A leucine sits at the end of a glutamate-rich helix in CheD, a probable bacterial chemoreceptor glutamine deamidase, offering a greasy side chain beside a strongly acidic surface. CheD was the target here, and the binder was a nanobody, numbered sequentially along its chain rather than by an antibody scheme.

Target sequence: MAKQSINGESATAPCSGDRSKFYLHPGQLFVSPESCAVTTILGSCVSVCLWDPLTEIGGINHFLLPMDVGDDQASLRFGNHAVRELIEEILGLGAEQMRLRAKLFGGACVLEAFRSRENHLGTKNVQIAREVLQAADIPIVGHDVGGDRGRKLIFHTDNGSAWIKQL

Starting nanobody: QVQLVESGGGLVQAGGSLRLSCAASGFSSSIYGIAWYRQAPGKEREWVAAIQVRYGYTKYADSVKGRFTISRDNAKNTVYLQMNSLKPEDTAVYYCYVYSGGRYWGQGTQVTVSA

Backbone model:
């Protein structure tokens, strides 16, 4: 049974309308001035979804590892860099920081051997996303994180609608 | 030495056309978004148009939709704003805006549209 809405106010399946469609792969970042419906599949990886409701400019990433030191700082595979870059790209197209809203998805522990660990990779990924968003004063207005099942996410960049199906 | 140099501004009669150019140099490899802004005397700087570099998606302010076209020539590393059917209310200083590891603004080019 699929979970349909993350804002806590709707359970209906997504209606993508005339939005362009985009499939987001791990390690990618996508920001659009146009209305787009973005699909991605999440296990221990995390997607941060951001949008400015007034300009309807939004974006989404899909990062794999939390790493905040010692690695390639330009890599979108790492949450500390990927979330900062997502914020900067959205602002660079004309969005305003004080209007940005966030939703946060993923961070499961799908490998049985690690499910008893309190601080598994998924938890670490969720935590780094929360830290970067908090430092930027961007409210998280919806989330579906953790657990032991993967997720299919569909995000609408213009209005922030998000739909989740657990896999 | 990152530089943005606008050109193509000038005086034009209502109904006319101008093409603004923004030549970018000194950027590394990460140009994510390119936009044009404008600022009329006594007003706040306002967003006019943007182009997303990776896939070429565009968006326009309602006041210019259908009259202005933003484009990019990757071979020349140049961004253009084609402005058709110009109106006196389009009179402003036009600024190129580029994101590449930070925010960069050009010096601006004056566009004056006479009645």
């Amino acid at each position: 049974m699929a979970k349909q809405s993350i804002n806590g106010e709707s359970a209906t399946a997504p209606c993508s309308g005339d939005r362009s469609k985009f499939y987001l792969h791990p390690g990618q970042l996508f920001v659009s001035p146009e209305s787009c419906a973005v699909t991605t599949i999440l296990g221990s990886c995390v997607s941060v979804c951001l949008w400015d409701p007034l300009t309807e400019i939004g974006g989404i990433n899909h990062f794999l590892l939390p790493m905040d030191v010692g690695d390639d700082q330009a890599s979108l595979r790492f949450g500390n860099h990927a979330v900062r870059e997502l914020i900067e790209e959205i602002l660079g197209l004309g969005a305003e920081q004080m209007r940005l809203r966030a939703k946060l998805f993923g961070g499961a522990c799908v490998l049985e051997a690690f499910r008893s660990r309190e601080n598994h990779l998924g938890t670490k990924n969720v935590q780094i996303a929360r830290e970067v968003l908090q430092a930027a004063d961007i409210p998280i207005v919806g989330h579906d994180v953790g657990g032991d099942r993967g997720r299919k996410l569909i995000f609408h960049t213009d209005n922030g609608s998000a739909w989740i199906k657990q896999l | 030495q990152v530089q943005l140099v606008e050109s193509g501004g000038g005086l034009v009669q209502a109904g006319g056309s101008l093409r603004l150019s923004c030549a970018a140099s000194g950027f590394s490899s990460s140009i994510y978004g390119i936009a044009w802004y404008r600022q009329a005397p006594g007003k706040e700087r306002e967003w006019v148009a943007a182009i997303q570099v990776r896939y070429g998606y565009t968006k326009y302010a309602d006041s210019v939709k259908g009259r202005f076209t933003i484009s990019r020539d990757n071979a020349k590393n140049t961004v253009y704003l084609q402005m058709n059917s110009l109106k006196p209310e389009d009179t402003a200083v036009y600024y190129c805006y580029v994101y590449s590891g930070g925010r960069y603004w050009g010096q601006g080019t004056q566009v004056t549209v006479s009645a």

Every structure and binding verdict below was predicted, and none was measured. Each trial changed the parent, meaning the best design up to that point. The starting nanobody had no reliable placement on CheD.

## Trial 1: Lys59

K59R, in CDR2, made the nanobody less likely to bind, by the model. Arginine keeps the positive charge in a broader group, but neither version settled on the target, so no contacts explain the difference.

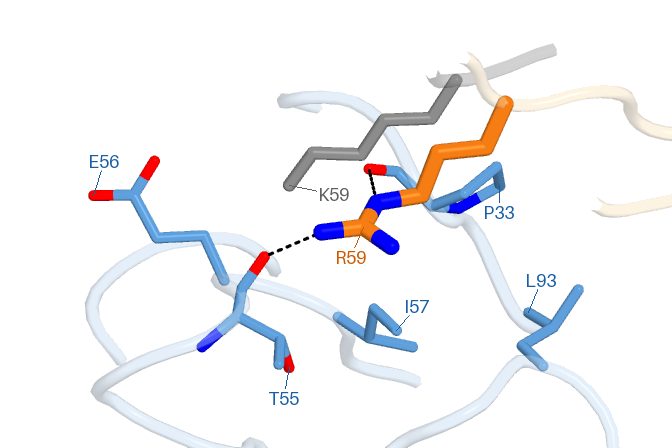
K59R near the target's Pro33, Thr55 and Glu56, with the old side chain gray, the new one orange and target residues blue. Throughout, dashed lines are the polar contacts of just the one model drawn; the discussion ignores those that don't recur across predictions.

## Trial 2: Tyr32

With Y32H in CDR1, the model judged binding far more likely. A defined complex emerged in which the binder's His32 hydrogen-bonded to the target's Glu85 and Glu89 and rested against the latter. Histidine is shorter than tyrosine and can donate through either ring nitrogen, which may have suited this pair of carboxylates. This design became the parent.

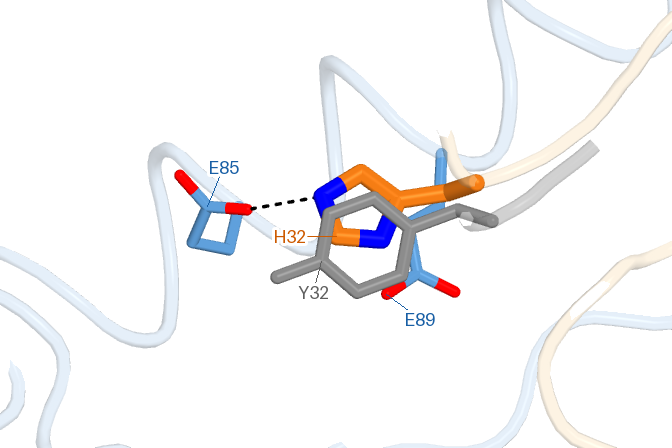
Y32H beside the target's Glu85 and Glu89.

## Trial 3: Gly101

G101R, in CDR3, left the design far less likely to bind in the prediction. The glycine's backbone had hydrogen-bonded to the target's Glu88, and with arginine there was no dependable pose. A positive charge looks attractive near glutamate, but the loop may have needed glycine's small size or unusual backbone angles.

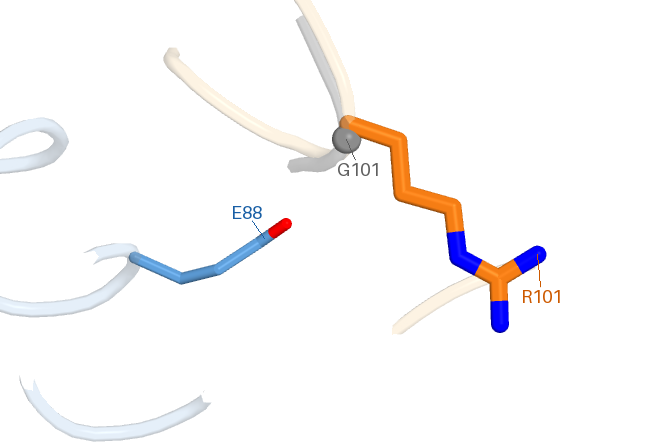
G101R next to the target's Glu88.

## Trial 4: His32 and Tyr99

The model rated H32Y/Y99L much less likely to bind. The reversion removed the histidine that bonded to the target's Glu85 and Glu89, while leucine replaced a CDR3 ring lying against the target's Glu88 and Leu91. The complex became uncertain. Undoing Y32H could account for that by itself, so the leucine cannot be judged separately.

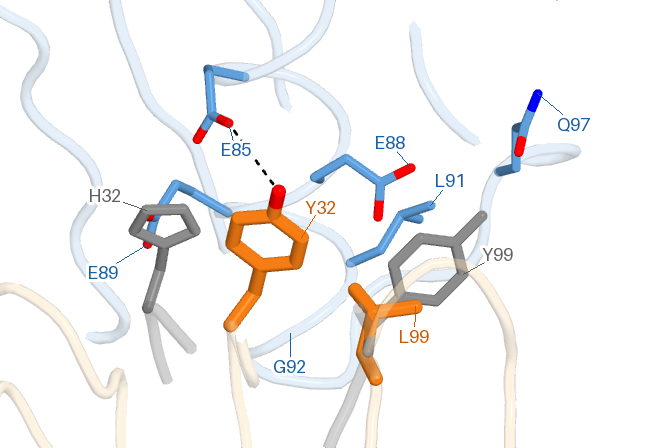
H32Y/Y99L with the target's Glu85, Glu88, Glu89 and Leu91.

## Trial 5: Ser100

S100E, in CDR3, raised the modelled likelihood of binding. Serine and glutamate both merely grazed the target's Glu88, and the binder's Tyr37 lost a hydrogen bond to the backbone of the target's Gly94. The contacts do not explain the gain, particularly with two negative charges now close together. S100E joined Y32H in the parent.

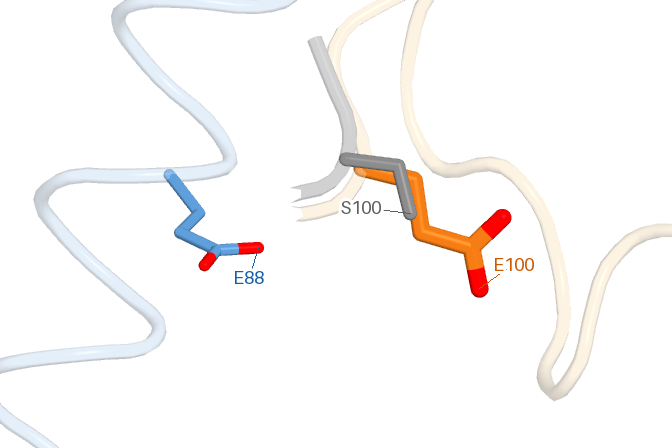
S100E near the target's Glu88.

## Trial 6: Gly33 and Tyr55

Binding became far less likely, by the model, with G33P/Y55N. In CDR1, Gly33 had brushed the target's Gly92 and Leu93; in CDR2, Tyr55 had leaned on the target's Phe22 and Phe30. The pair stiffened one loop and took an aromatic ring from the other, and either could have caused the loss of a defined pose.

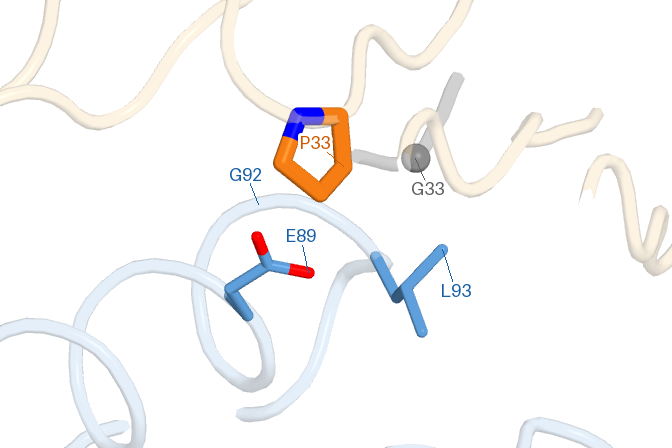
G33P, one of the two substitutions, facing the target's Glu89, Gly92 and Leu93.

## Trial 7: Gly33

G33P alone also made predicted binding far less likely. The light contact with the target's Gly92 and Leu93 gave way to an unresolved complex. Proline restricts the backbone and removes its amide hydrogen, which this parent apparently could not accommodate.

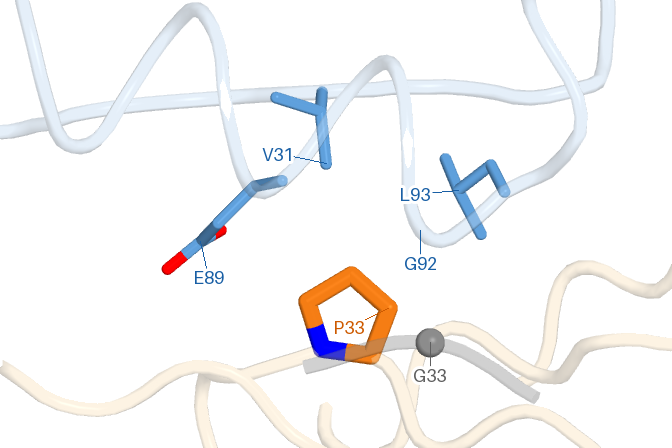
G33P with the target's Val31, Glu89, Gly92 and Leu93.

## Trial 8: Gln52

After Q52S in CDR2, the model's odds of binding fell sharply. Glutamine had hydrogen-bonded to the backbone of the target's Val31 while nestling against Val31, Pro33 and Leu93. The serine variant found no convincing position. Serine can hydrogen-bond too, but probably lacked the length to reach that backbone or cover the nonpolar side chains.

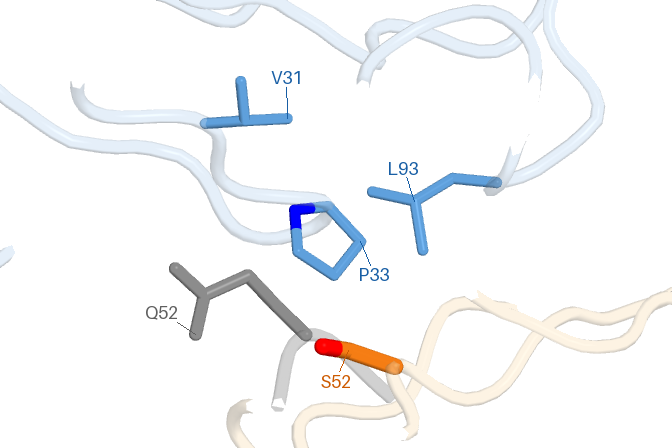
Q52S among the target's Val31, Pro33 and Leu93.

## Trial 9: Ser29 and Tyr99

S29G/Y99K was far less likely to bind, according to the model, which could no longer place it reliably. Ser29, in CDR1, had made no lasting contact, whereas Tyr99 had covered the target's Glu88 and Leu91. That makes the lost ring the likelier cause, although glycine could also have loosened CDR1.

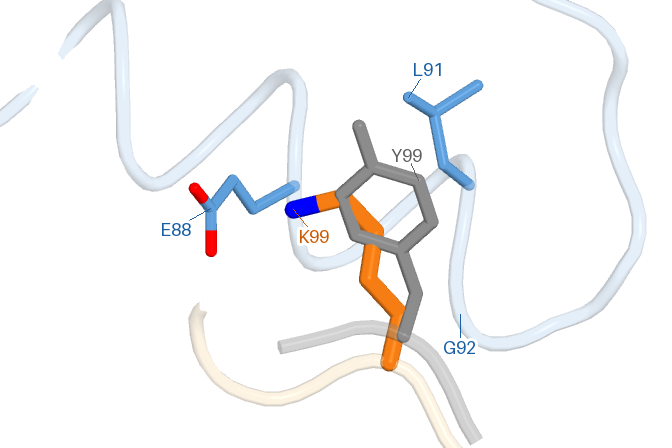
Y99K laid onto the earlier design's pose, near the target's Glu88, Leu91 and Gly92.

## Trial 10: Gly33 and Tyr57

Together, G33P/Y57I made the nanobody more likely to bind, by the model. The binder's new proline sat against the target's Glu89, Gly92 and Leu93, where glycine had made only glancing contact. In CDR2, Ile57 kept tyrosine's contacts with the target's Phe30, Pro33 and Glu34, and exchanged Cys36 for Ser32. The binder's Lys59 gained a hydrogen bond to the backbone of the target's Pro33 and contact with Glu34, while His32 let go of Glu89.

Proline alone had hurt this same parent, so the smaller isoleucine may have let the nanobody settle in a way that made room for it. Y57I was never tried alone, leaving its own contribution unknown. Both substitutions were carried forward.

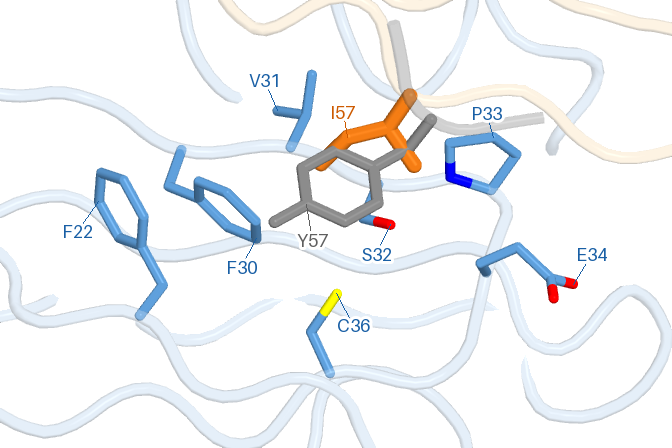
Y57I, one of the two substitutions, against the target's Phe30, Ser32, Pro33 and Glu34.

## Trial 11: Tyr99

On its own, Y99K greatly lowered the predicted chance of binding. Tyrosine had lain across the target's Glu88 and Leu91, and lysine left the complex undefined. Although lysine could in principle pair with the glutamate, this spot seemed to favor a broad, flat ring.

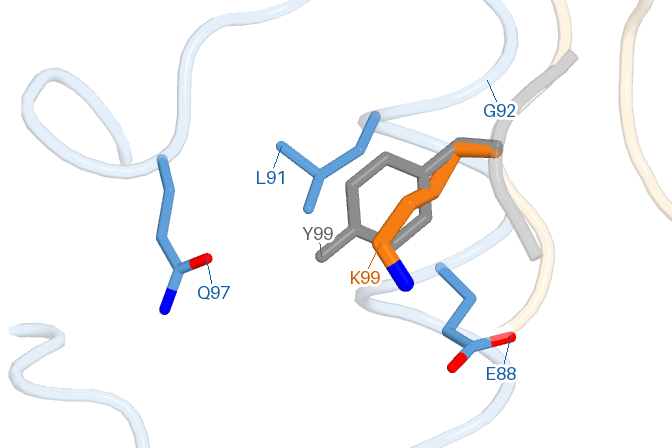
Y99K laid onto the earlier design's pose, beside the target's Glu88, Leu91, Gly92 and Gln97.

## Trial 12: Gln52

Q52S, now on the newer parent, was far less likely to bind in the model. Glutamine had still been bonding to the backbone of the target's Val31 and touching Val31 and Leu93, and serine again gave no trustworthy pose. The same result in two backgrounds strengthened the case for glutamine's reach.

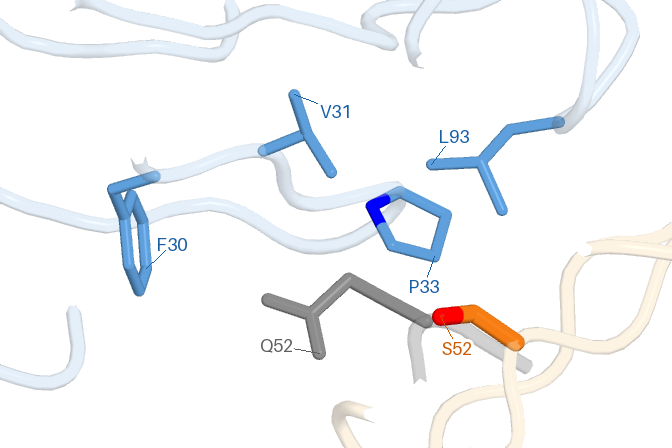
Q52S near the target's Phe30, Val31, Pro33 and Leu93.

## Trial 13: Ala50

The model found binding much less likely with A50T, in CDR2. Alanine's methyl group had pressed against the target's Leu93, and with threonine no clear complex formed. A branched, partly polar side chain probably crowded a snug hydrophobic contact.

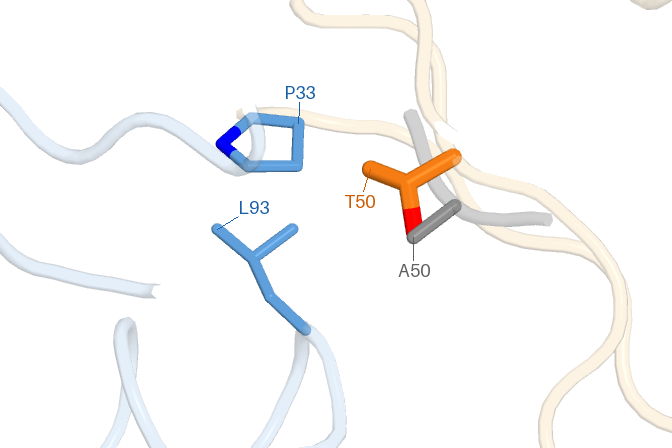
A50T beside the target's Pro33 and Leu93.

## Trial 14: Tyr55

Y55N by itself cut the computed likelihood of binding steeply. Tyrosine had met the target's Phe22 and Phe30, and the asparagine variant had no settled placement. A short polar amide is presumably a poor partner for two phenyl rings.

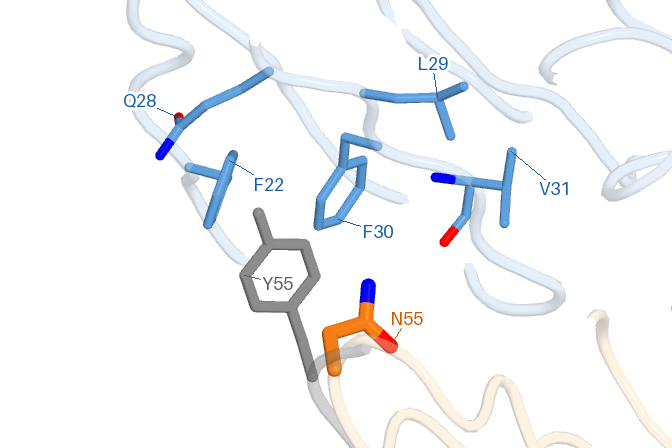
Y55N laid onto the earlier design's pose, facing the target's Phe22 and Phe30.

## Trial 15: Tyr55

With Y55T, the nanobody was far less likely to bind, by the model. Threonine still touched the target's Phe22 and Phe30, but the pose shifted. The binder's Arg54 lost its salt bridge to the target's Glu89, its Gln52 lost side-chain contact with Val31, and its Pro33 moved from Glu89 to Val31. In exchange, the binder's His32 regained a hydrogen bond to Glu89 and its Trp47 met Leu93. Reaching the phenylalanines with a short side chain may have pulled the rest of the interface out of register.

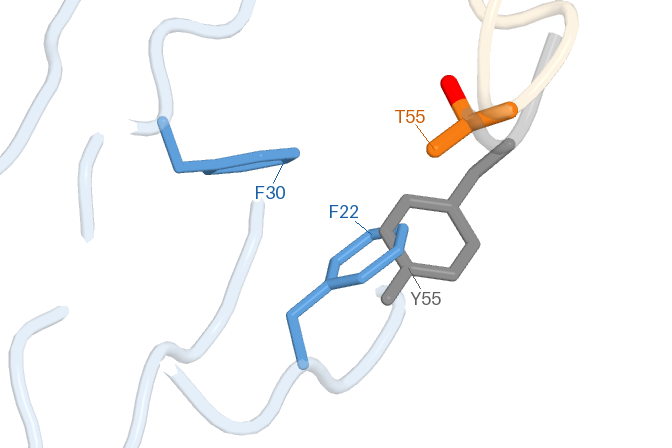
Y55T at the target's Phe22 and Phe30, with the old binder laid onto the new pose.

## Trial 16: Ile34 and Tyr55

I34F/Y55N came out far less likely to bind in the prediction, with no firm pose. Ile34, in CDR1, had only skimmed the target's Gly92, while Tyr55 had engaged the target's Phe22 and Phe30. Y55N alone had been enough for such a drop, so the effect of the bulkier Phe34 remains unknown.

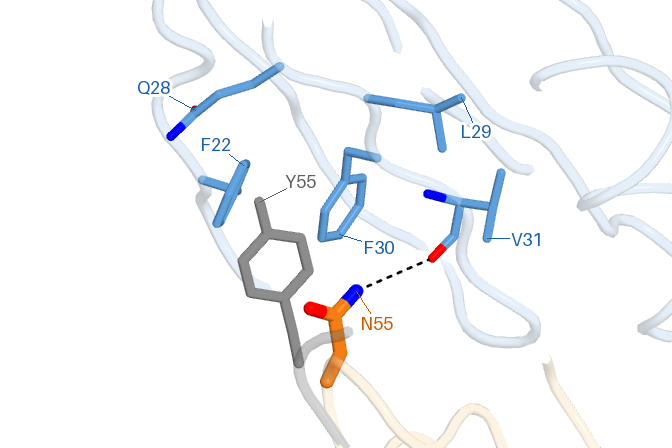
Y55N, one of the two substitutions, near the target's Phe22, Leu29 and Phe30.

## What CheD asks of a binder

The best design came from trial 10 and carried Y32H/G33P/Y57I/S100E. The model placed it confidently and rated it far more likely to bind than the start.

Final nanobody: QVQLVESGGGLVQAGGSLRLSCAASGFSSSIHPIAWYRQAPGKEREWVAAIQVRYGITKYADSVKGRFTISRDNAKNTVYLQMNSLKPEDTAVYYCYVYEGGRYWGQGTQVTVSA

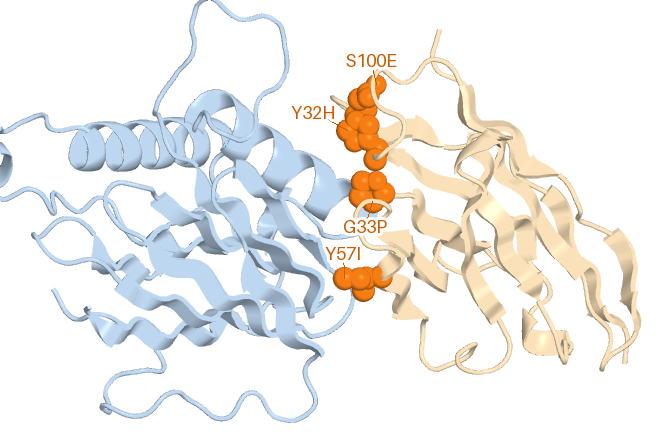
The whole final complex, with the target pale blue, the binder pale orange and the side chains that differ from the start as orange spheres.

The predictions favor a close fit around the target's Leu93: a small Ala50 and a long, polar Gln52 against its side chain, with framework Trp47 bonding to its backbone. The binder's Pro33 fitted here too, but was tolerated only alongside the compact, hydrophobic Ile57. They also favor aromatic rings at binder position 55, against the target's Phe22 and Phe30, and at 99, against Glu88 and Leu91.

Polar contacts completed the modelled interface. The binder's Arg54 and Arg103 formed salt bridges with the target's Glu89 and Glu96, while its Gln52, Lys59 and Tyr97 hydrogen-bonded to the target's backbone. Histidine was preferred at binder position 32, despite later losing its Glu89 contact, and glutamate at 100, for unclear reasons.

By the model, the things to avoid are enlarging the binder's Ala50, shortening Gln52, giving up the ring at 55 or 99, and replacing Tyr99 or Gly101 with a positive residue simply because a target glutamate is nearby.